# Side-chain changes in a minibinder against a DUF1330 protein

The surface covered by the binder was a largely nonpolar patch, formed by a helical face of the target and the strands and loops beside it. The target was a DUF1330 domain-containing protein from Tritonibacter litoralis, possibly one domain of it.

Target sequence: MPVTVMAVTSVNEENPEALSTYLYLTTPLIHQAGGRVVRSYTVKHSLEGGDQAQTVTLIEYPSQDVVDRLFNSSEYAAIRPIREQAFCNYQVSIVE

Starting binder, 71 residues: MTLKELAKKIAELLLDFKDENLEEVKKIIREAKENGNKEVLEIVEDQVLFVGIYKPKSFKKFEKEIKKELE

The binder's first helix lay along target L19, S20, L23 and Y24, while its third reached from target T27 and I30 toward V37, V11 and F87. Effects on binding were assessed by computer, so all structures and outcomes are predictions rather than measurements. Each trial altered the best binder so far, called the reference, and was ranked against it.

## Trial 1: D46→L

D46→L, in the third helix, ranked far higher than the starting design and became the reference. The aspartate had only grazed target T27 and H31. Leucine settled against both and against I30, while binder I43 gained contact with target P28 and H31. A nonpolar side chain probably suited this patch better than a carboxylate, which is costly to shield from water.

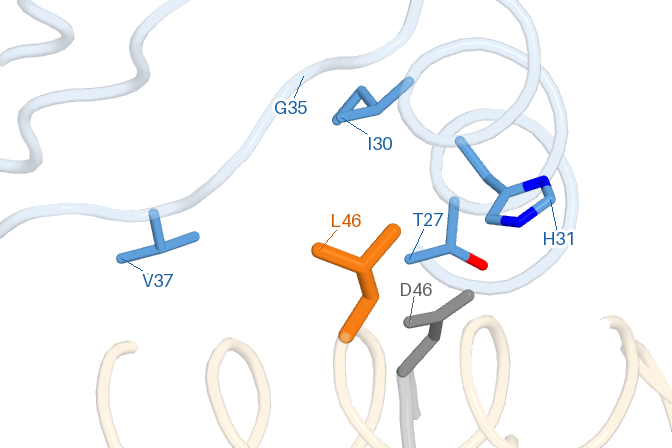
D46→L beside target T27, I30 and H31, with the old side chain gray, the new one orange and target residues blue. Dashes in these pictures mark polar contacts in a single prediction; a bond that most other predictions lack is treated as absent in the text.

## Trial 2: Y54→H

With Y54→H, late in the third helix, the design ranked far lower. Histidine kept tyrosine's contacts with target V11, L19 and F87, but binder A11, L15 and Q47 all lost target L23. The smaller, more polar ring may have filled this hydrophobic site poorly.

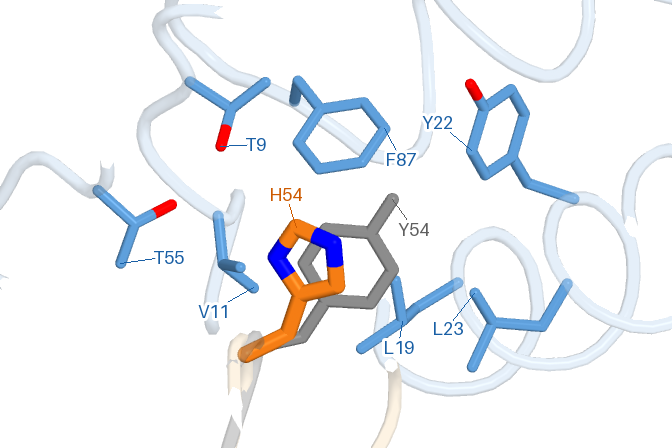
Y54→H among target V11, L19, Y22 and F87.

## Trial 3: I53→F

I53→F, one residue earlier, ranked far below the reference. Isoleucine had rested against target S40 and T55 on the strands. Phenylalanine touched V37, S40 and T57 and made a backbone hydrogen bond with T55. These contacts did not explain the drop, although the ring may have been too bulky.

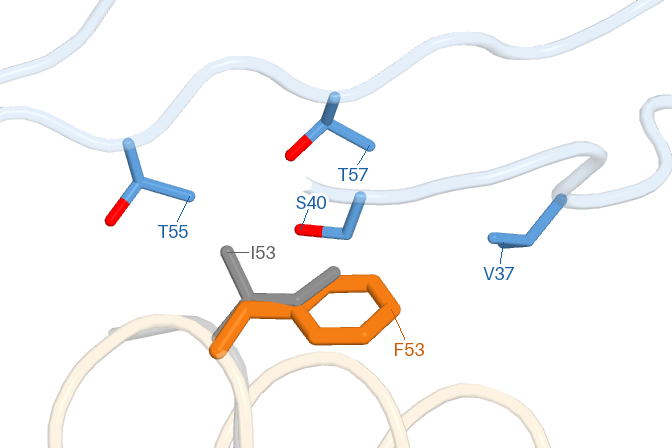
I53→F near target V37, S40, T55 and T57.

## Trial 4: L15→V

The first-helix change L15→V ranked much lower. Leucine had spanned target L19, S20 and L23, whereas valine reached only S20. Binder A11 and Q47 also lost target L23, though Y54 gained it. The shorter side chain probably left the target's leucines less well covered.

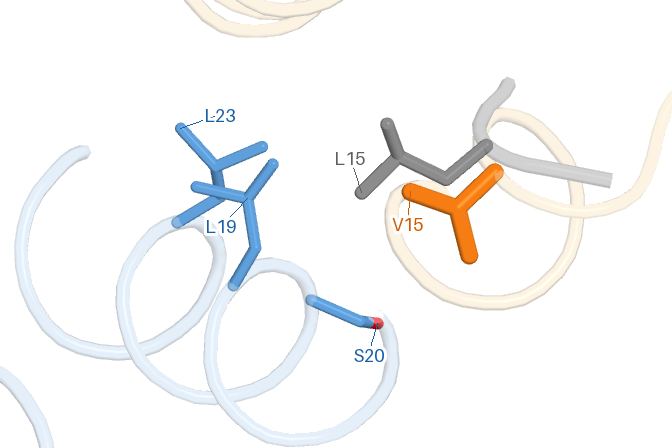
L15→V opposite target L19, S20 and L23.

## Trial 5: F50→Y

F50→Y, in the third helix, placed the design far lower in the ranking. Phenylalanine had occupied the middle of the interface, among target L23, T27, I30, V37 and I59. Tyrosine no longer met T27 or I59. Its added hydroxyl was probably hard to accommodate in such nonpolar surroundings.

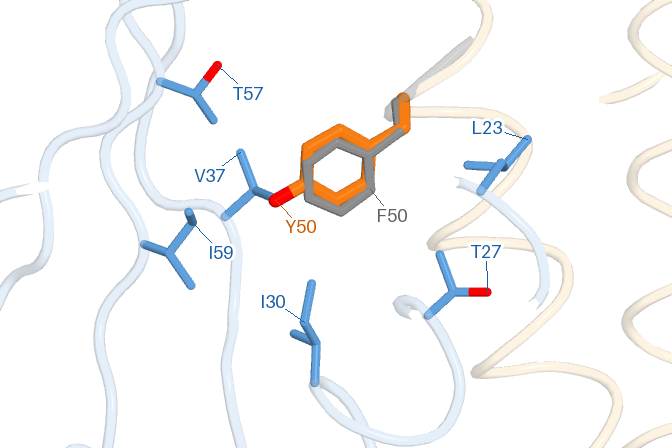
F50→Y among target L23, T27, I30, V37 and I59.

## Trial 6: K8→Y

The variant carrying K8→Y in the first helix ranked far lower. Lysine had lain against target Y24, and tyrosine extended this contact to L25 and P28. However, binder I43 lost target P28, and binder A11 and Q47 lost target L23, which Y54 picked up. The ring may have won its contacts by shifting the binder.

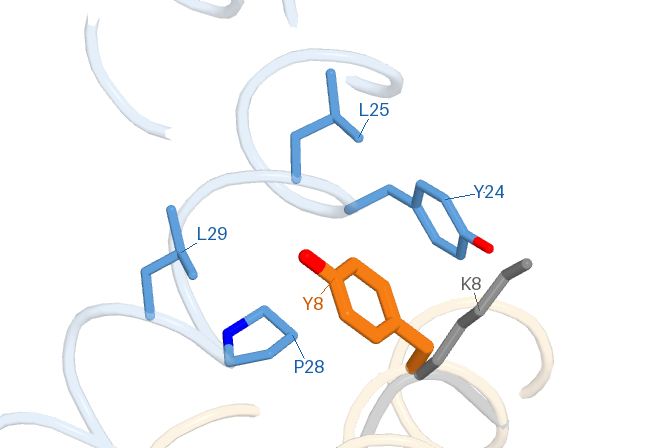
K8→Y near target Y24, L25 and P28, with the old binder laid onto the new pose.

## Trial 7: K55→L

K55→L, in the loop after the third helix, ranked lower. Lysine had both touched target L19 and formed a salt bridge with target E13. Leucine preserved only the L19 contact, so the missing charge pair was the likely cost.

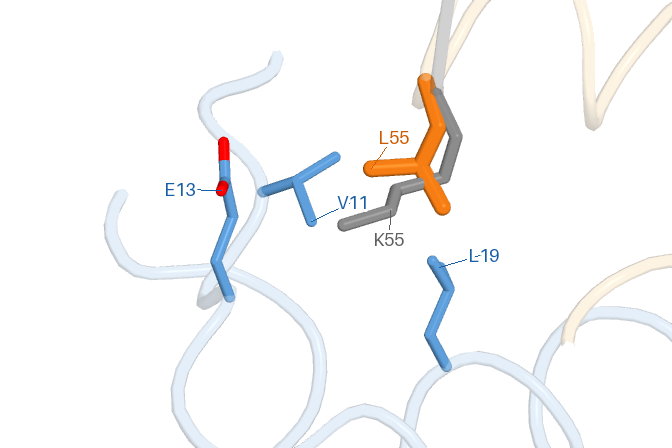
K55→L beside target E13 and L19.

## Trial 8: I53→N

A much lower rank followed I53→N. Where isoleucine had nestled against target S40 and T55, asparagine hydrogen-bonded to S40 and T57 and kept T55, adding a backbone hydrogen bond there. Binder K55 lost target L19. The new bonds may not have repaid the cost of removing water from the amide.

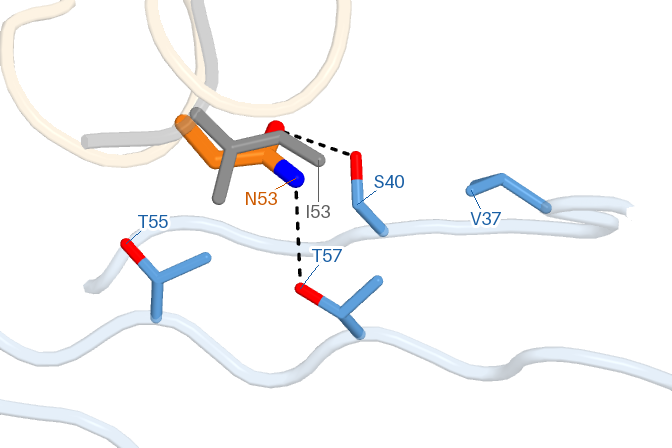
I53→N facing target S40, T55 and T57.

## Trial 9: A11→R + E39→D

Together, A11→R + E39→D ranked far lower. In the reference, first-helix A11 sat against target L23 and Y24, and third-helix E39 against target H31. The variant could not be placed reliably on the target, so its contacts were unknown. Arginine may have been too large for the alanine's space, but neither change was tested alone.

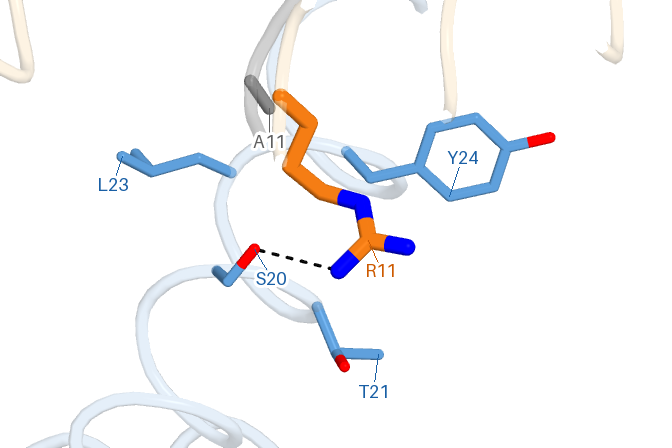
A11→R near target S20, L23 and Y24.

## Trial 10: I43→N + V51→Q

The third-helix pair I43→N + V51→Q ranked below the reference. Position 43 exchanged contacts with target P28 and H31 for a hydrogen bond to T27, and Q51 met target L23, which valine had only brushed. The first helix also rearranged: A11 traded target L23 for a backbone hydrogen bond with S20, and L15 moved from target L19 and S20 toward P16 and E17. Lost nonpolar contact may have mattered, though the changes could not be separated.

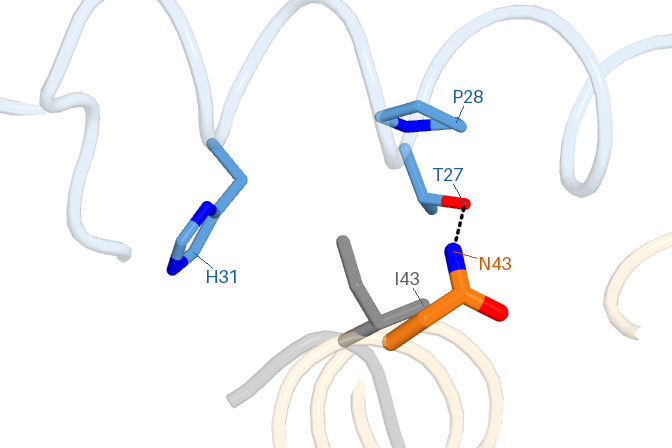
I43→N beside target T27, P28 and H31.

## Trial 11: K8→I + I53→L

Combining K8→I + I53→L gave a far lower rank. Position 8 still touched target Y24, and position 53 still touched target S40 and T55. Elsewhere, binder A11 and Q47 lost target L23, K55 lost target L19, and Y54 gained target L23 and T55. The contacts did not reveal which change was responsible.

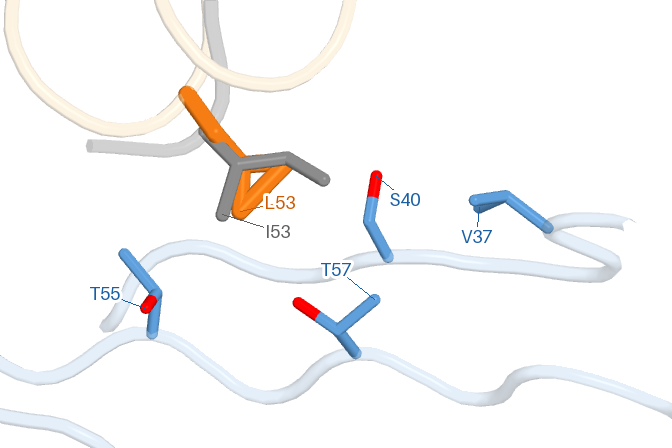
I53→L against target S40, T55 and T57.

## Trial 12: I43→F + F50→Y

I43→F + F50→Y, both in the third helix, ranked far lower. F43 touched target T27 and P28 instead of P28 and H31, while binder A11 and L15 lost target L23 and L15 also lost L19. Y50 this time kept all of phenylalanine's partners. Since F50→Y had also ranked far lower alone, the hydroxyl itself was a likelier problem than any particular lost contact.

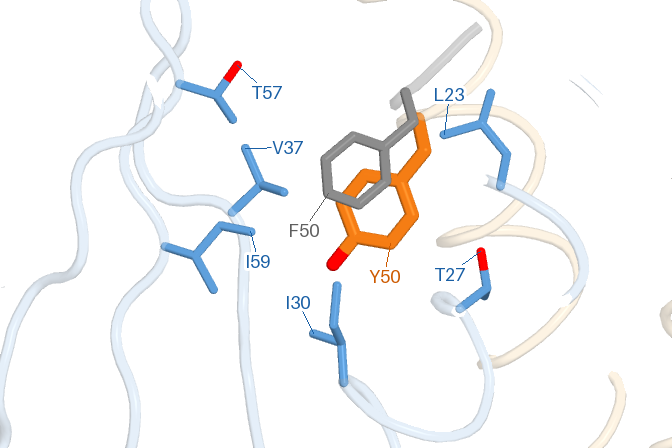
F50→Y surrounded by target L23, T27, I30, V37 and I59.

## Trial 13: A7→G + F50→V

The design with A7→G + F50→V ranked much lower, and its placement on the target was uncertain. First-helix A7 had only skimmed target Y24 and P28, whereas F50 had filled the central site. Valine could have left a cavity there, and glycine could have loosened the helix; their separate effects were unknown.

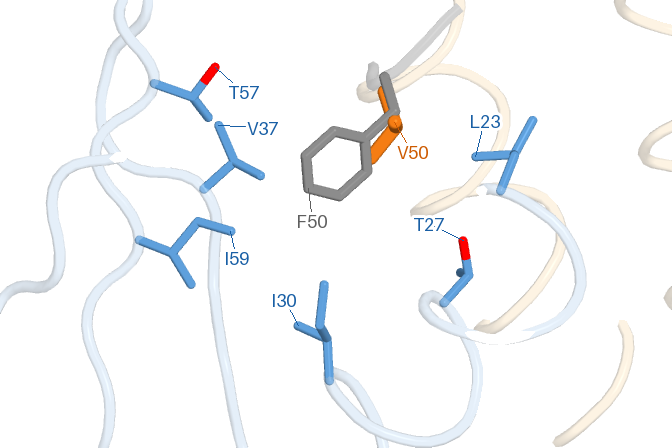
F50→V at the site formed by target L23, T27, I30, V37 and I59.

## Trial 14: L15→A + K55→L

For L15→A + K55→L, the rank was far lower. Alanine held none of leucine's contacts with target L19, S20 and L23, and L55 kept target L19 without the E13 salt bridge. Binder A11 and Q47 lost target L23, and E42 lost target H31. The drop exceeded that of K55→L alone, suggesting a further cost from shortening position 15.

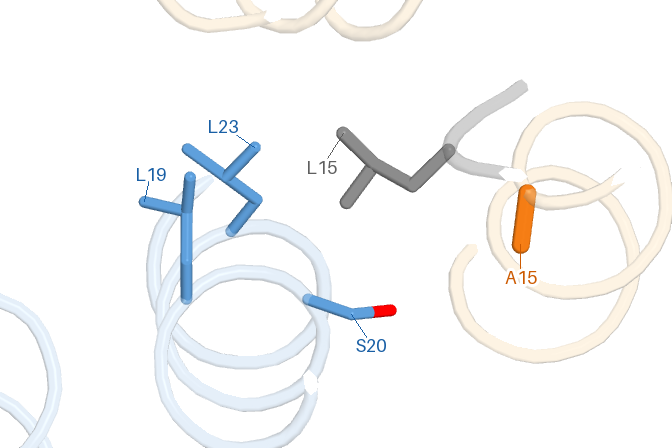
L15→A opposite target L19, S20 and L23.

## Trial 15: L15→K + K55→M

L15→K + K55→M ranked lower than the reference. K15 left target L19, S20 and L23 for a salt bridge with target E17. M55 covered those vacated residues but could not pair with target E13, and binder A11 and Q47 again lost target L23. Methionine may have partly stood in for leucine, without making up the loss.

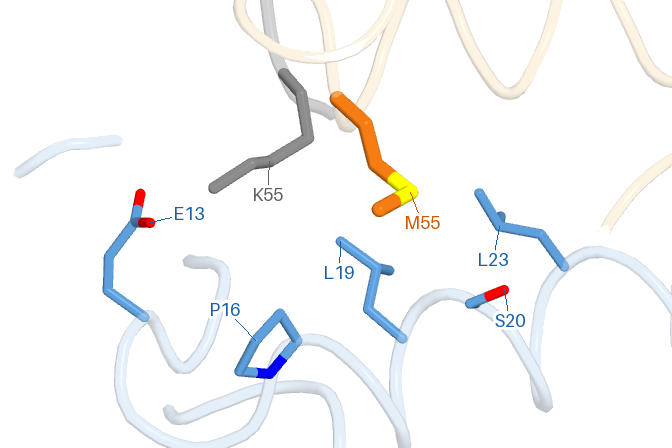
K55→M near target E13, L19, S20 and L23.

## Trial 16: I43→Y + Q47→Y

Introducing I43→Y + Q47→Y into the third helix left the design ranked far lower. Y43 met target T27 and P28 but lost H31. Y47 retained target L23 and T27 without glutamine's hydrogen bond to T27. Binder A11 lost target L23, and L15 lost target L19 and S20, so the rings together may have pried the first helix away.

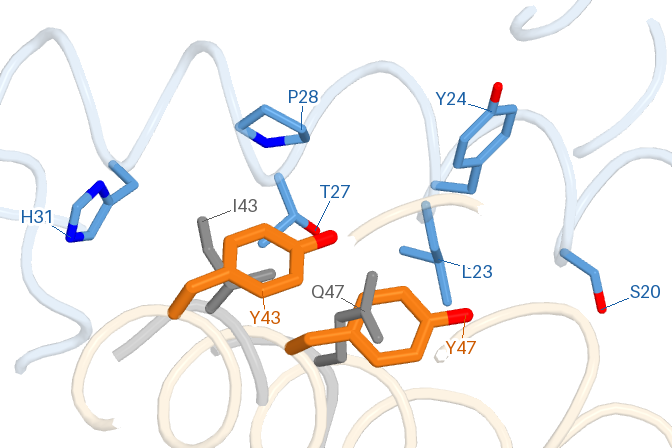
I43→Y + Q47→Y along target L23, T27, P28 and H31.

## Trial 17: I53→T

I53→T ranked lower. Threonine kept isoleucine's contacts with target S40 and T55, and added a hydrogen bond to S40 and a backbone one with T42. However, binder F50 lost target V37, and K55 lost target L19. The drop was milder than with phenylalanine or asparagine, perhaps because threonine shares isoleucine's branching near the backbone.

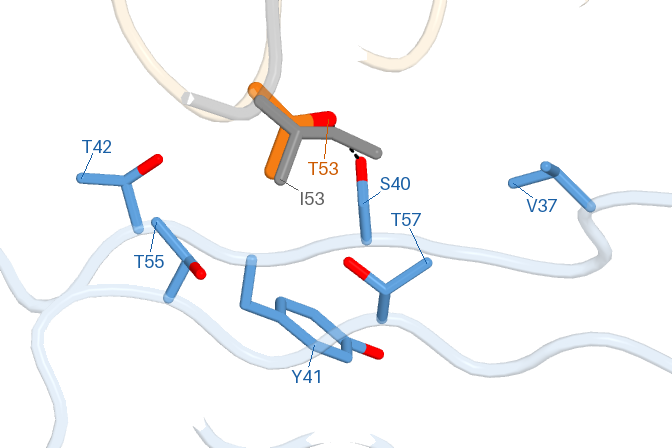
I53→T beside target S40, T42 and T55.

## Trial 18: A7→I + L49→I

With A7→I + L49→I, the design ranked higher and became the reference, retaining D46→L. In the first helix, I7 lay firmly against target Y24 and P28, which alanine had scarcely reached. In the third, I49 touched target V37 as leucine had. Fuller coverage at position 7 was a plausible explanation, but neither change was isolated.

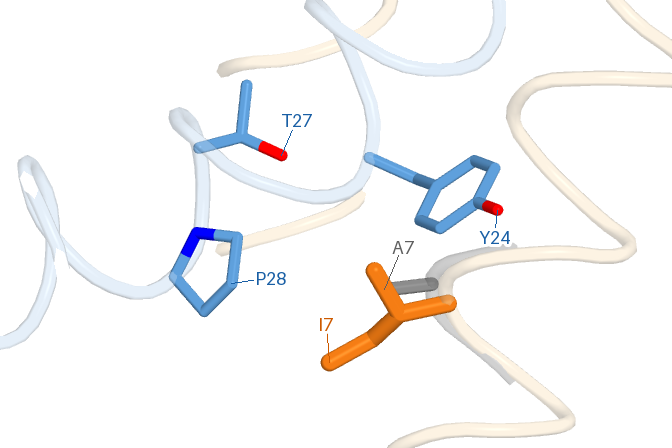
A7→I next to target Y24, T27 and P28.

## Trial 19: E12→K + L15→V

The first-helix pair E12→K + L15→V ranked below the new reference. Glutamate had lightly touched target S20 and Y24, and lysine brushed only S20. V15 reached target P16, L19 and S20 but lost L23, as did binder A11 and Q47. As in trial 4, valine seemed too short to cover L23, although lysine's contribution was unresolved.

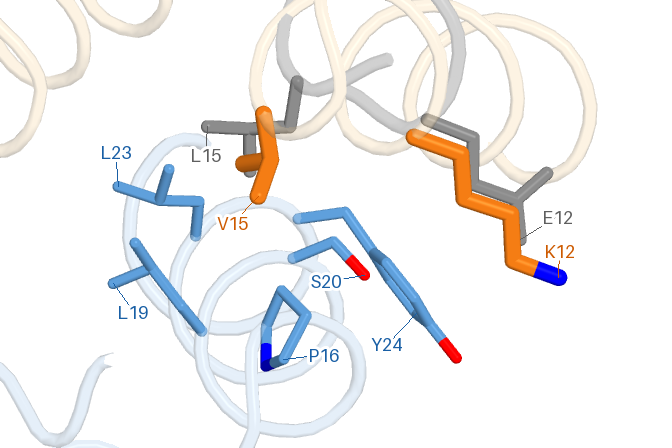
E12→K + L15→V near target P16, L19, S20 and L23.

## The final design and what the target favored

The best design came from trial 18 and carried A7→I + D46→L + L49→I. It ranked far higher than the starting binder, and its interface was predicted with confidence.

Final sequence: MTLKELIKKIAELLLDFKDENLEEVKKIIREAKENGNKEVLEIVELQVIFVGIYKPKSFKKFEKEIKKELE

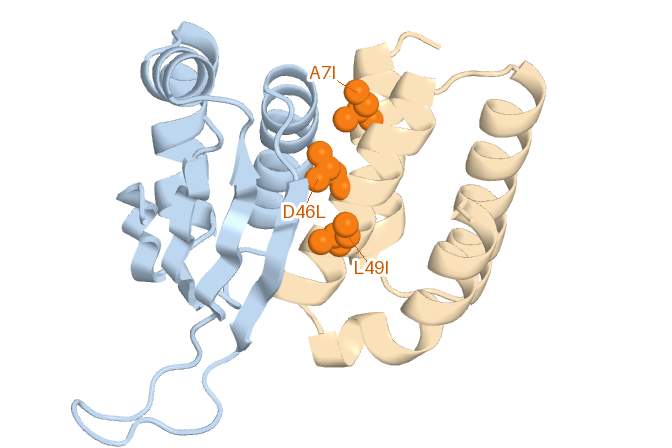
The final complex, with the target pale blue, the binder pale orange and side chains that differ from the start as orange spheres.

The predictions favored a hydrophobic core of well-matched side chains: binder F50 among target L23, T27, I30, V37 and I59, Y54 against target V11, L19 and F87, and L15 across target L19, S20 and L23. Leucine in place of aspartate at binder position 46, facing target T27, I30 and H31, gave the clearest gain. Isoleucines at binder positions 7 and 49 were favored as a pair, and isoleucine outranked every alternative tried at 53.

Around this core, the predictions favored keeping binder K55 paired with target E13, and K8 against target Y24. The small A11, the nonpolar I43 and the hydrogen-bonding Q47 also appeared worth keeping, although they were only changed in combination.

The predictions disfavored a hydroxyl at binder position 50, histidine at 54, shorter side chains at 15, and the aromatic rings tried at 8 and 53. Extra hydrogen bonds did not compensate for replacing I53, and many lower-ranked designs lost the contacts of binder A11 and Q47 with target L23. Overall, they favored covering the target's exposed nonpolar surface while leaving the existing fit undisturbed.